User: The target is a DUF1499 domain-containing protein from Gammaproteobacteria.

Target sequence: MTWPLLRACLIVLLSCAATKTMADERLKPCPESPNCVSSLASGDEHRIAPMSYGGDRATARLRLLAVLSQFENTEIIEDTERYLRVTVTSAVLRFIDDVTFFFDDEKALIQMRSASRSGYYDFGANRRRLEGIRQLYEQQ

Starting nanobody, numbered sequentially: QVQLQESGGGLVQAGGSLRLSCAASGSTQNAIAMGWYRQAPGKQREFVAISIRRNILSAGSVKGRFTISRDNAKNTVYLQMNSLEPEDTAVYYCNVYINGKEYWGQGTQVTVSA

This is the structural model for those sequences.
Amino acid sequence: MTWPLLRACLIVLLSCAATKTMADERLKPCPESPNCVSSLASGDEHRIAPMSYGGDRATARLRLLAVLSQFENTEIIEDTERYLRVTVTSAVLRFIDDVTFFFDDEKALIQMRSASRSGYYDFGANRRRLEGIRQLYEQQ
Amino acid sequence: QVQLQESGGGLVQAGGSLRLSCAASGSTQNAIAMGWYRQAPGKQREFVAISIRRNILSAGSVKGRFTISRDNAKNTVYLQMNSLEPEDTAVYYCNVYINGKEYWGQGTQVTVSA
Repeated sequence: MTWPLLRACLIVLLSCAATKTMADERLKPCPESPNCVSSLASGDEHRIAPMSYGGDRATARLRLLAVLSQFENTEIIEDTERYLRVTVTSAVLRFIDDVTFFFDDEKALIQMRSASRSGYYDFGANRRRLEGIRQLYEQQ
Repeated sequence: QVQLQESGGGLVQAGGSLRLSCAASGSTQNAIAMGWYRQAPGKQREFVAISIRRNILSAGSVKGRFTISRDNAKNTVYLQMNSLEPEDTAVYYCNVYINGKEYWGQGTQVTVSA
């Protein structure tokens, strides 16, 4: 009978999807609000290009840390083998934006996401931040 | 060839202070970056502070209590830890970038008792 085989295939597919979702948890999709950009987003309103790197990951991480160190009100909240996460706090209103970088060695890309913790409109702040970071990163 | 010598750890009561140091030897080149990470039992290694060229980044959890500084002539980085809390108990690791390569110290224990 083909019915049991169909169910087994679905279970296998679900297992694969769950595994991939768990691996991407720090770079979760953007919500509908416009205050989020991500290099993994499909929609134009959220999409931003990733950064690329040559050399090894340790060199790329140091280069990115050097760029981030030029921004005031930036605090590192995670610095692990593949992930670098920071918060950026606005000076006046004390809003907090989360900025995540993932070093994807297979593609030699730094995937990135910048999103506000609260509010709805960011007036382009998250996109301008990542584009500014890219510009400084690529100049080095 | 590059060797890292960490010192300054130990046991201290809550509210106390310690100063960690890490000297890099075996290279004629100055470090581009020198910093500190820590690992408490059962937790992942976490960032504490780093000095990169002329700039500093710190973890929010230690900001205002810990101060990183560096002596380029001695290729040495320091971590002044004030107002220590039991939650600061960890092995502290020096992390140094010289000539495009990353080096890690063996770690020094800091224990803060209540």

Advisor: All structures and effects described here come from computation, not experiment.

User: What does I32M+Y97V do in round one?

Advisor: It is predicted to diminish binding sharply, leaving no reliable pose. The nanobody's I32 has no steady contact, but Y97 in CDR3 hydrogen-bonds to target R61 and rests against target L62. Valine lacks tyrosine's hydroxyl and reach, which may matter. The starting design remains the template.

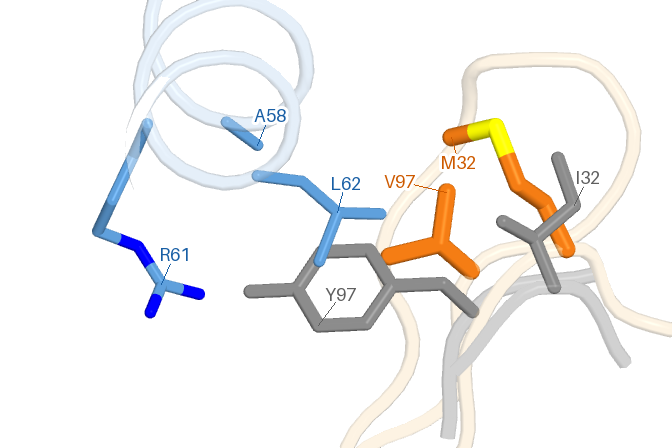
Y97V and I32M near target A58, R61 and L62, with old side chains gray, new ones orange and target residues blue. Only one of the repeated predictions is pictured each time, with dashes for its possible hydrogen bonds; the text goes by what most predictions agree on, which may be fewer bonds.

User: How about L57M+Y97E?

Advisor: Computed binding goes down, so the pair is dropped. In CDR2, L57 lies against target L65, L68, S69 and I76; methionine trades L65 for T74. E97 keeps target L62 but loses the hydrogen bond to R61, and the nanobody's K63 stops packing against target E75.

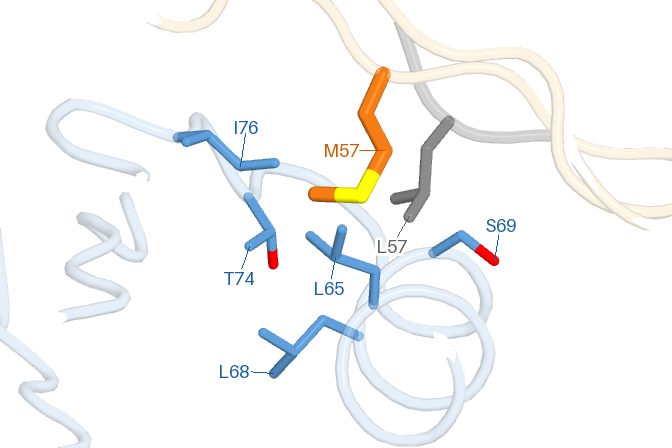
L57M with target L65, L68, S69, T74 and I76.

User: And A31P+Y97L?

Advisor: It scores far below the template, with no dependable pose. A31 in CDR1 has no lasting contact to lose, whereas leucine cannot reproduce Y97's hydrogen bond to target R61. That makes Y97L the likelier cause.

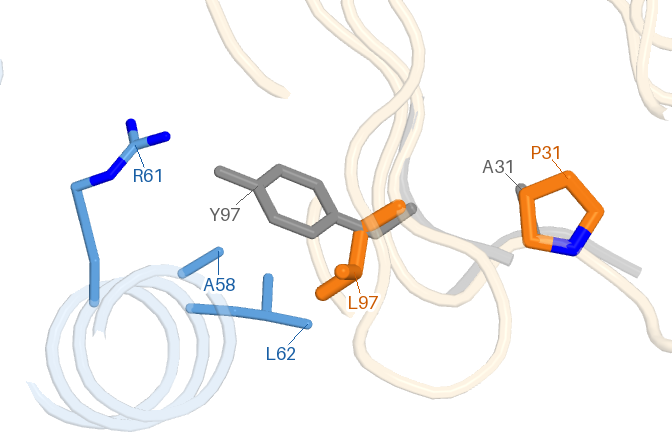
Y97L and A31P laid onto the template's pose, near target A58, R61 and L62.

User: What happens with G100L+E102I?

Advisor: Computed binding falls steeply, and the pose becomes uncertain. These CDR3 positions only graze target T59 and A58, respectively, so lost contacts explain little. Replacing a flexible glycine and a charged residue with hydrophobic ones might disturb the loop.

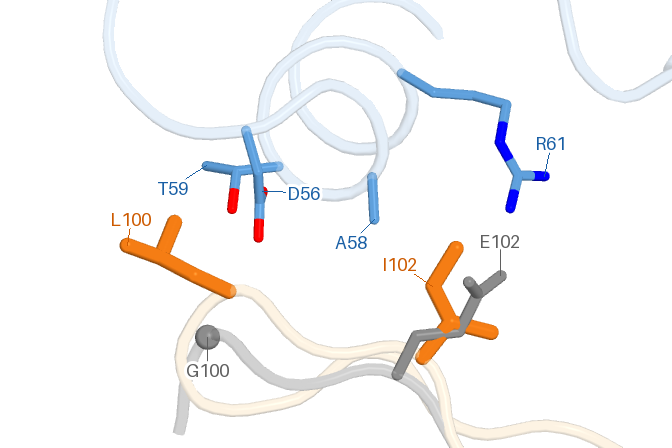
E102I and G100L laid onto the template's pose, near target D56, A58, T59 and R61.

User: What about I52L+N55L?

Advisor: This is predicted to diminish binding greatly, and no clear pose emerges. In the template's CDR2, I52 meets L65 and A66 on the target's helix, and N55 meets S69. Leucine branches differently from isoleucine and lacks asparagine's polarity, so either fit could suffer.

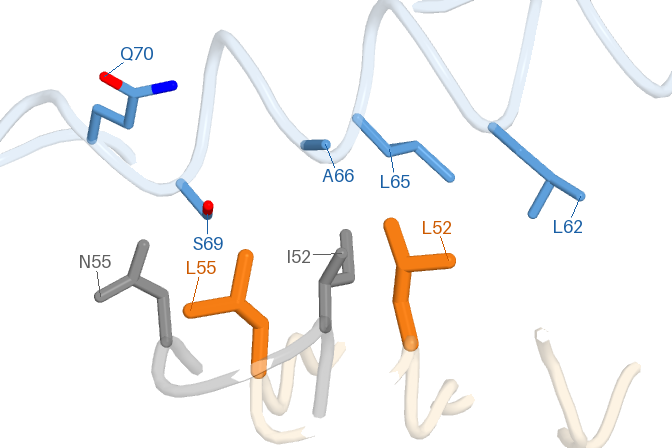
I52L and N55L with target L62, L65, A66, S69 and Q70.

User: How does I50F+L57N+E102D fare?

Advisor: It scores far below the template and cannot be placed reliably. I50 only brushes target L65, and E102 target A58. The likeliest cost is putting polar asparagine where L57 covers the hydrophobic target residues L65, L68 and I76, though the mutations aren't separated.

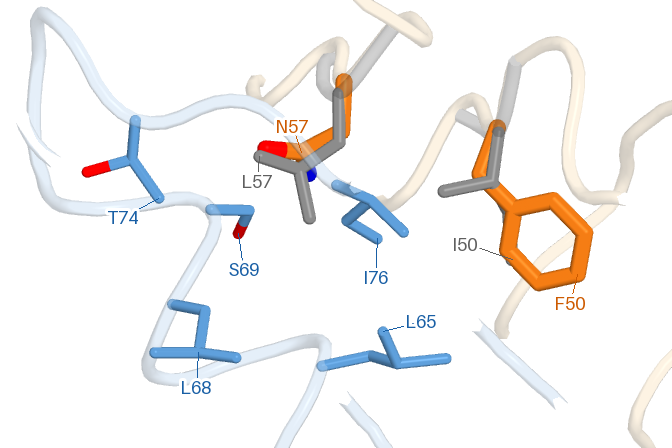
L57N and I50F laid onto the template's pose, near target L65, L68, S69, T74 and I76.

User: What does A33L+R53K do?

Advisor: Computed binding goes down. A33 in CDR1 just grazes target L62, while leucine reaches both L62 and L65. Unlike R53, K53 engages target S69, hydrogen-bonding to its backbone. But the pose shifts: although I50 settles against target L65, L57 loses target L68 and K63 its packing with target E75. Those losses may outweigh the gains, and the template stays.

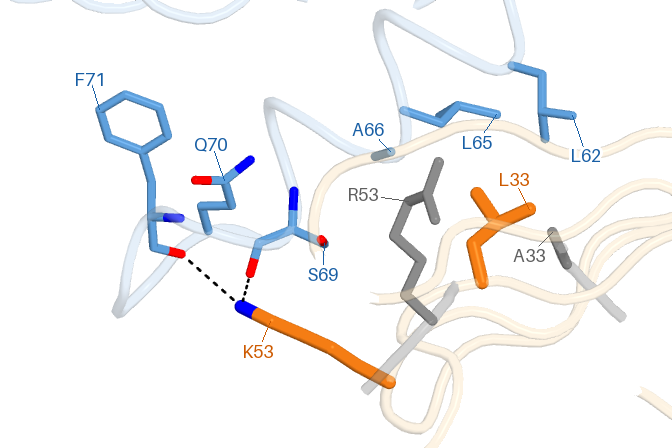
A33L and R53K with target L62, L65, A66, S69, Q70 and F71.

User: And I52H+S58M?

Advisor: The pair scores well below the template, without a trustworthy pose. S58 in CDR2 only skims target E75 and I76. Polar histidine plausibly suits target L65 and A66 less well than isoleucine does.

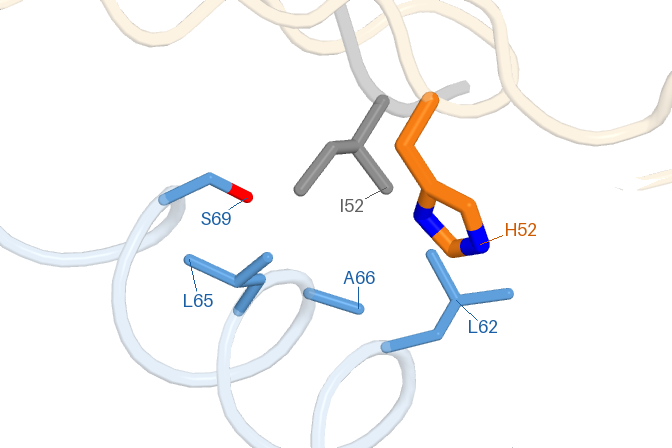
I52H with target L62, L65, A66 and S69.

User: What about I50K+N55A+S58Y?

Advisor: It is predicted to diminish binding, so the starting design is still the template. K50 presses more closely on target L65, bringing a charge near a hydrophobic surface. A55 retains little of N55's contact with target S69, and Y58 only brushes target I76. Elsewhere, L57 loses target L68, and K63 loses both its packing and its salt bridge with target E75.

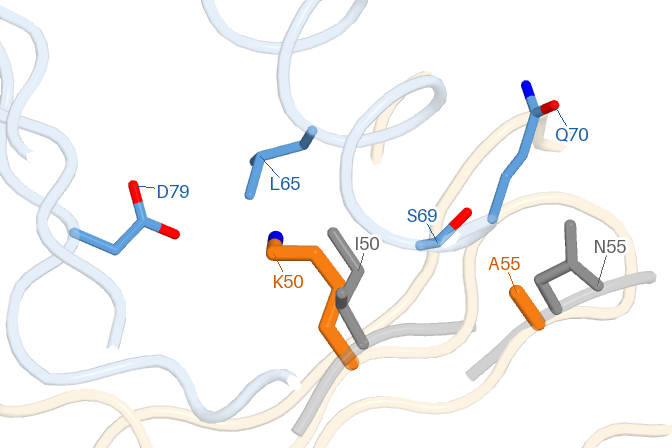
N55A and I50K with target L65, S69, Q70 and D79.

User: How does N55S+L57T+Y97T do?

Advisor: Computed binding drops heavily, and no pose is convincing. All three mutations shrink contacting side chains: N55 at target S69, L57 at the patch around target L68, and Y97 at target R61 and L62. The smaller replacements probably leave gaps.

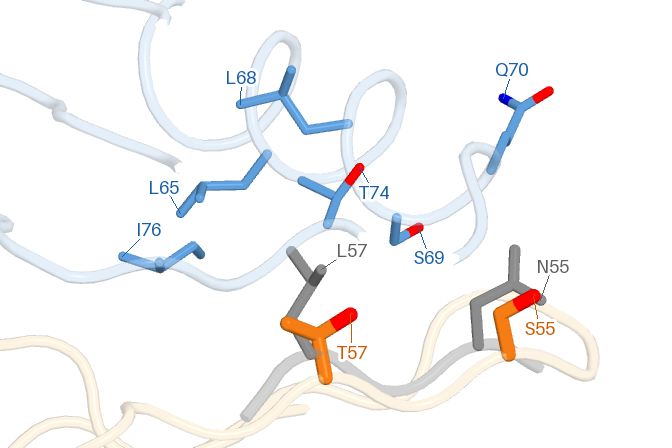
L57T and N55S with target L65, L68, S69, Q70, T74 and I76.

User: What happens with I32F+S58Y?

Advisor: It is predicted to boost binding and becomes the template. F32 in CDR1 reaches target L62, which I32 never steadily touched, and I52 now meets L62 too. Position 58 goes from a glancing contact to a backbone-to-backbone hydrogen bond with target I76, on a strand. S58Y formed no such bond in round nine, so the pairing seems to depend on context.

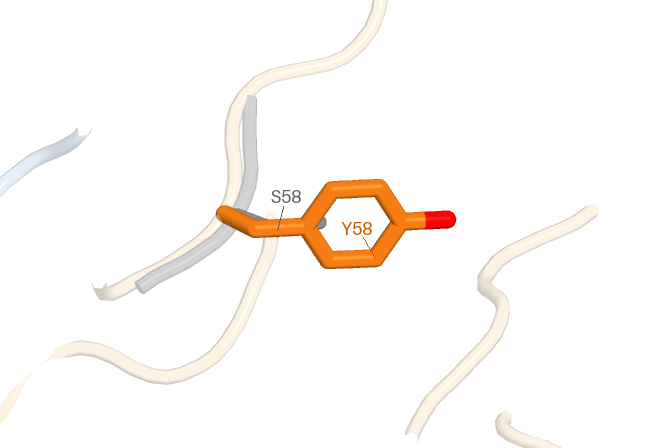
S58Y, with no target residue close enough to draw.

User: And I56K+Y97L+E102N?

Advisor: This scores far below the new template, with an unresolved pose. Neither I56 in CDR2 nor E102 holds a steady contact. Y97 now only lies against target L62, without the R61 bond, so its ring may matter in itself, though the other mutations could contribute.

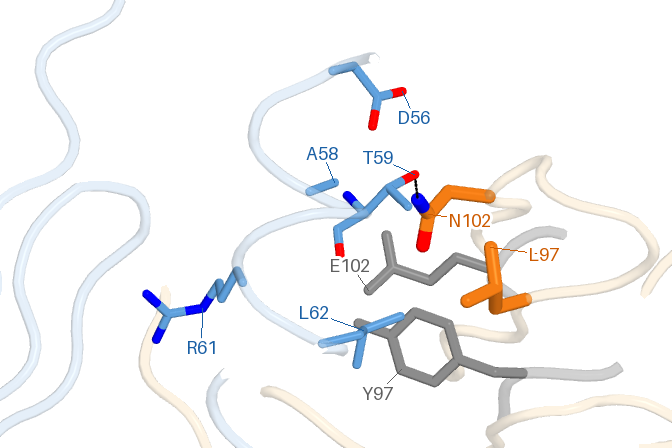
E102N and Y97L with target D56, A58, T59, R61 and L62.

User: What does R54G+E102N do?

Advisor: Computed binding goes down sharply, again with no reliable pose. Neither R54 in CDR2 nor E102 steadily touches the target, so contacts don't explain it. Every variant replacing E102 has scored far lower, hinting at an indirect role.

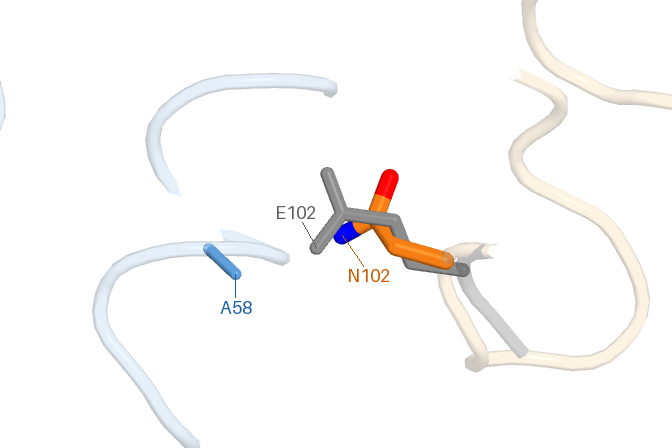
E102N laid onto the template's pose, near target A58.

User: How about I56K+G100D+K101V?

Advisor: Computed binding goes up, and this becomes the template. K56 newly grazes target S69, positions 100 and 101 stay out of steady contact, and K63 loses its salt bridge with target E75. The contacts don't account for the gain, but it suggests I56K was not the problem in round twelve.

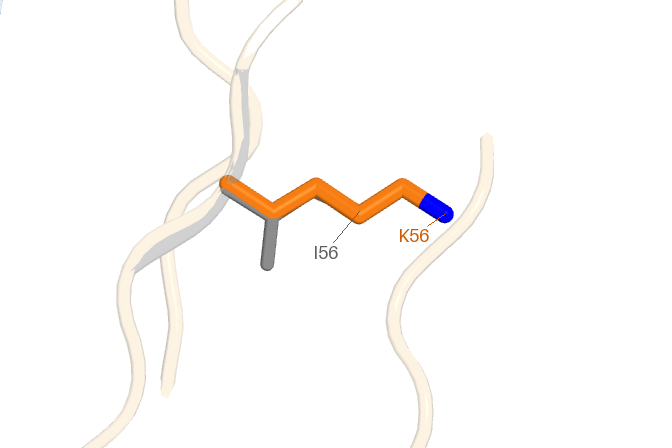
I56K, with no target residue close enough to draw.

User: And A31P+R54G?

Advisor: It scores above the template and replaces it. Neither position has a steady contact before or after, so any benefit is presumably indirect, perhaps through loop shape. Both appeared in lower-scoring variants, which casts more suspicion on their partners there, Y97L and E102N, although the template has since changed.

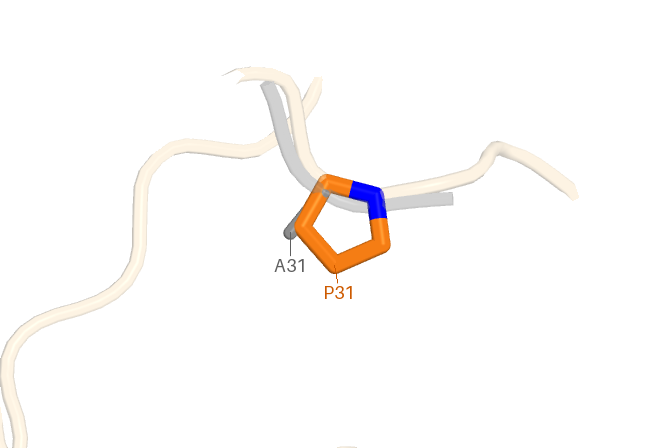
A31P, with no target residue close enough to draw.

User: Which design is best overall?

Advisor: This last one, carrying A31P+I32F+R54G+I56K+S58Y+G100D+K101V. It scores far above the start, with a confidently predicted interface.

Final nanobody: QVQLQESGGGLVQAGGSLRLSCAASGSTQNPFAMGWYRQAPGKQREFVAISIRGNKLYAGSVKGRFTISRDNAKNTVYLQMNSLEPEDTAVYYCNVYINDVEYWGQGTQVTVSA

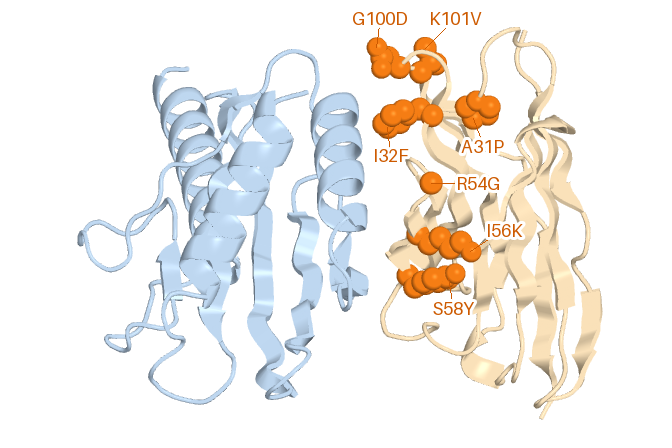
The final complex, with the target pale blue, the nanobody pale orange and side chains that differ from the start as orange spheres.

User: What does this target want from a binder?

Advisor: The predictions favor hydrophobic cover for its helix. Aromatic F32 and Y97 meet target L62, I52 spans target L62, L65 and A66, and L57 covers target L65, L68, S69 and T74. Polar N55 sits beside target S69, and R53 against target A66.

Along the target's strands, the nanobody's Y58 and G60 form backbone hydrogen bonds with I76. Its framework also contributes: F47 lies against target I76 and D79, Y37 hydrogen-bonds to target R61 and D79, and K63 rests on target E75, with the salt bridge apparently dispensable.

The predictions disfavor polar residues at nanobody positions 52 and 57, replacing N55, Y97 or E102, and adding contacts at the price of shifting the pose. Since mutations always came in groups, these preferences remain inferences.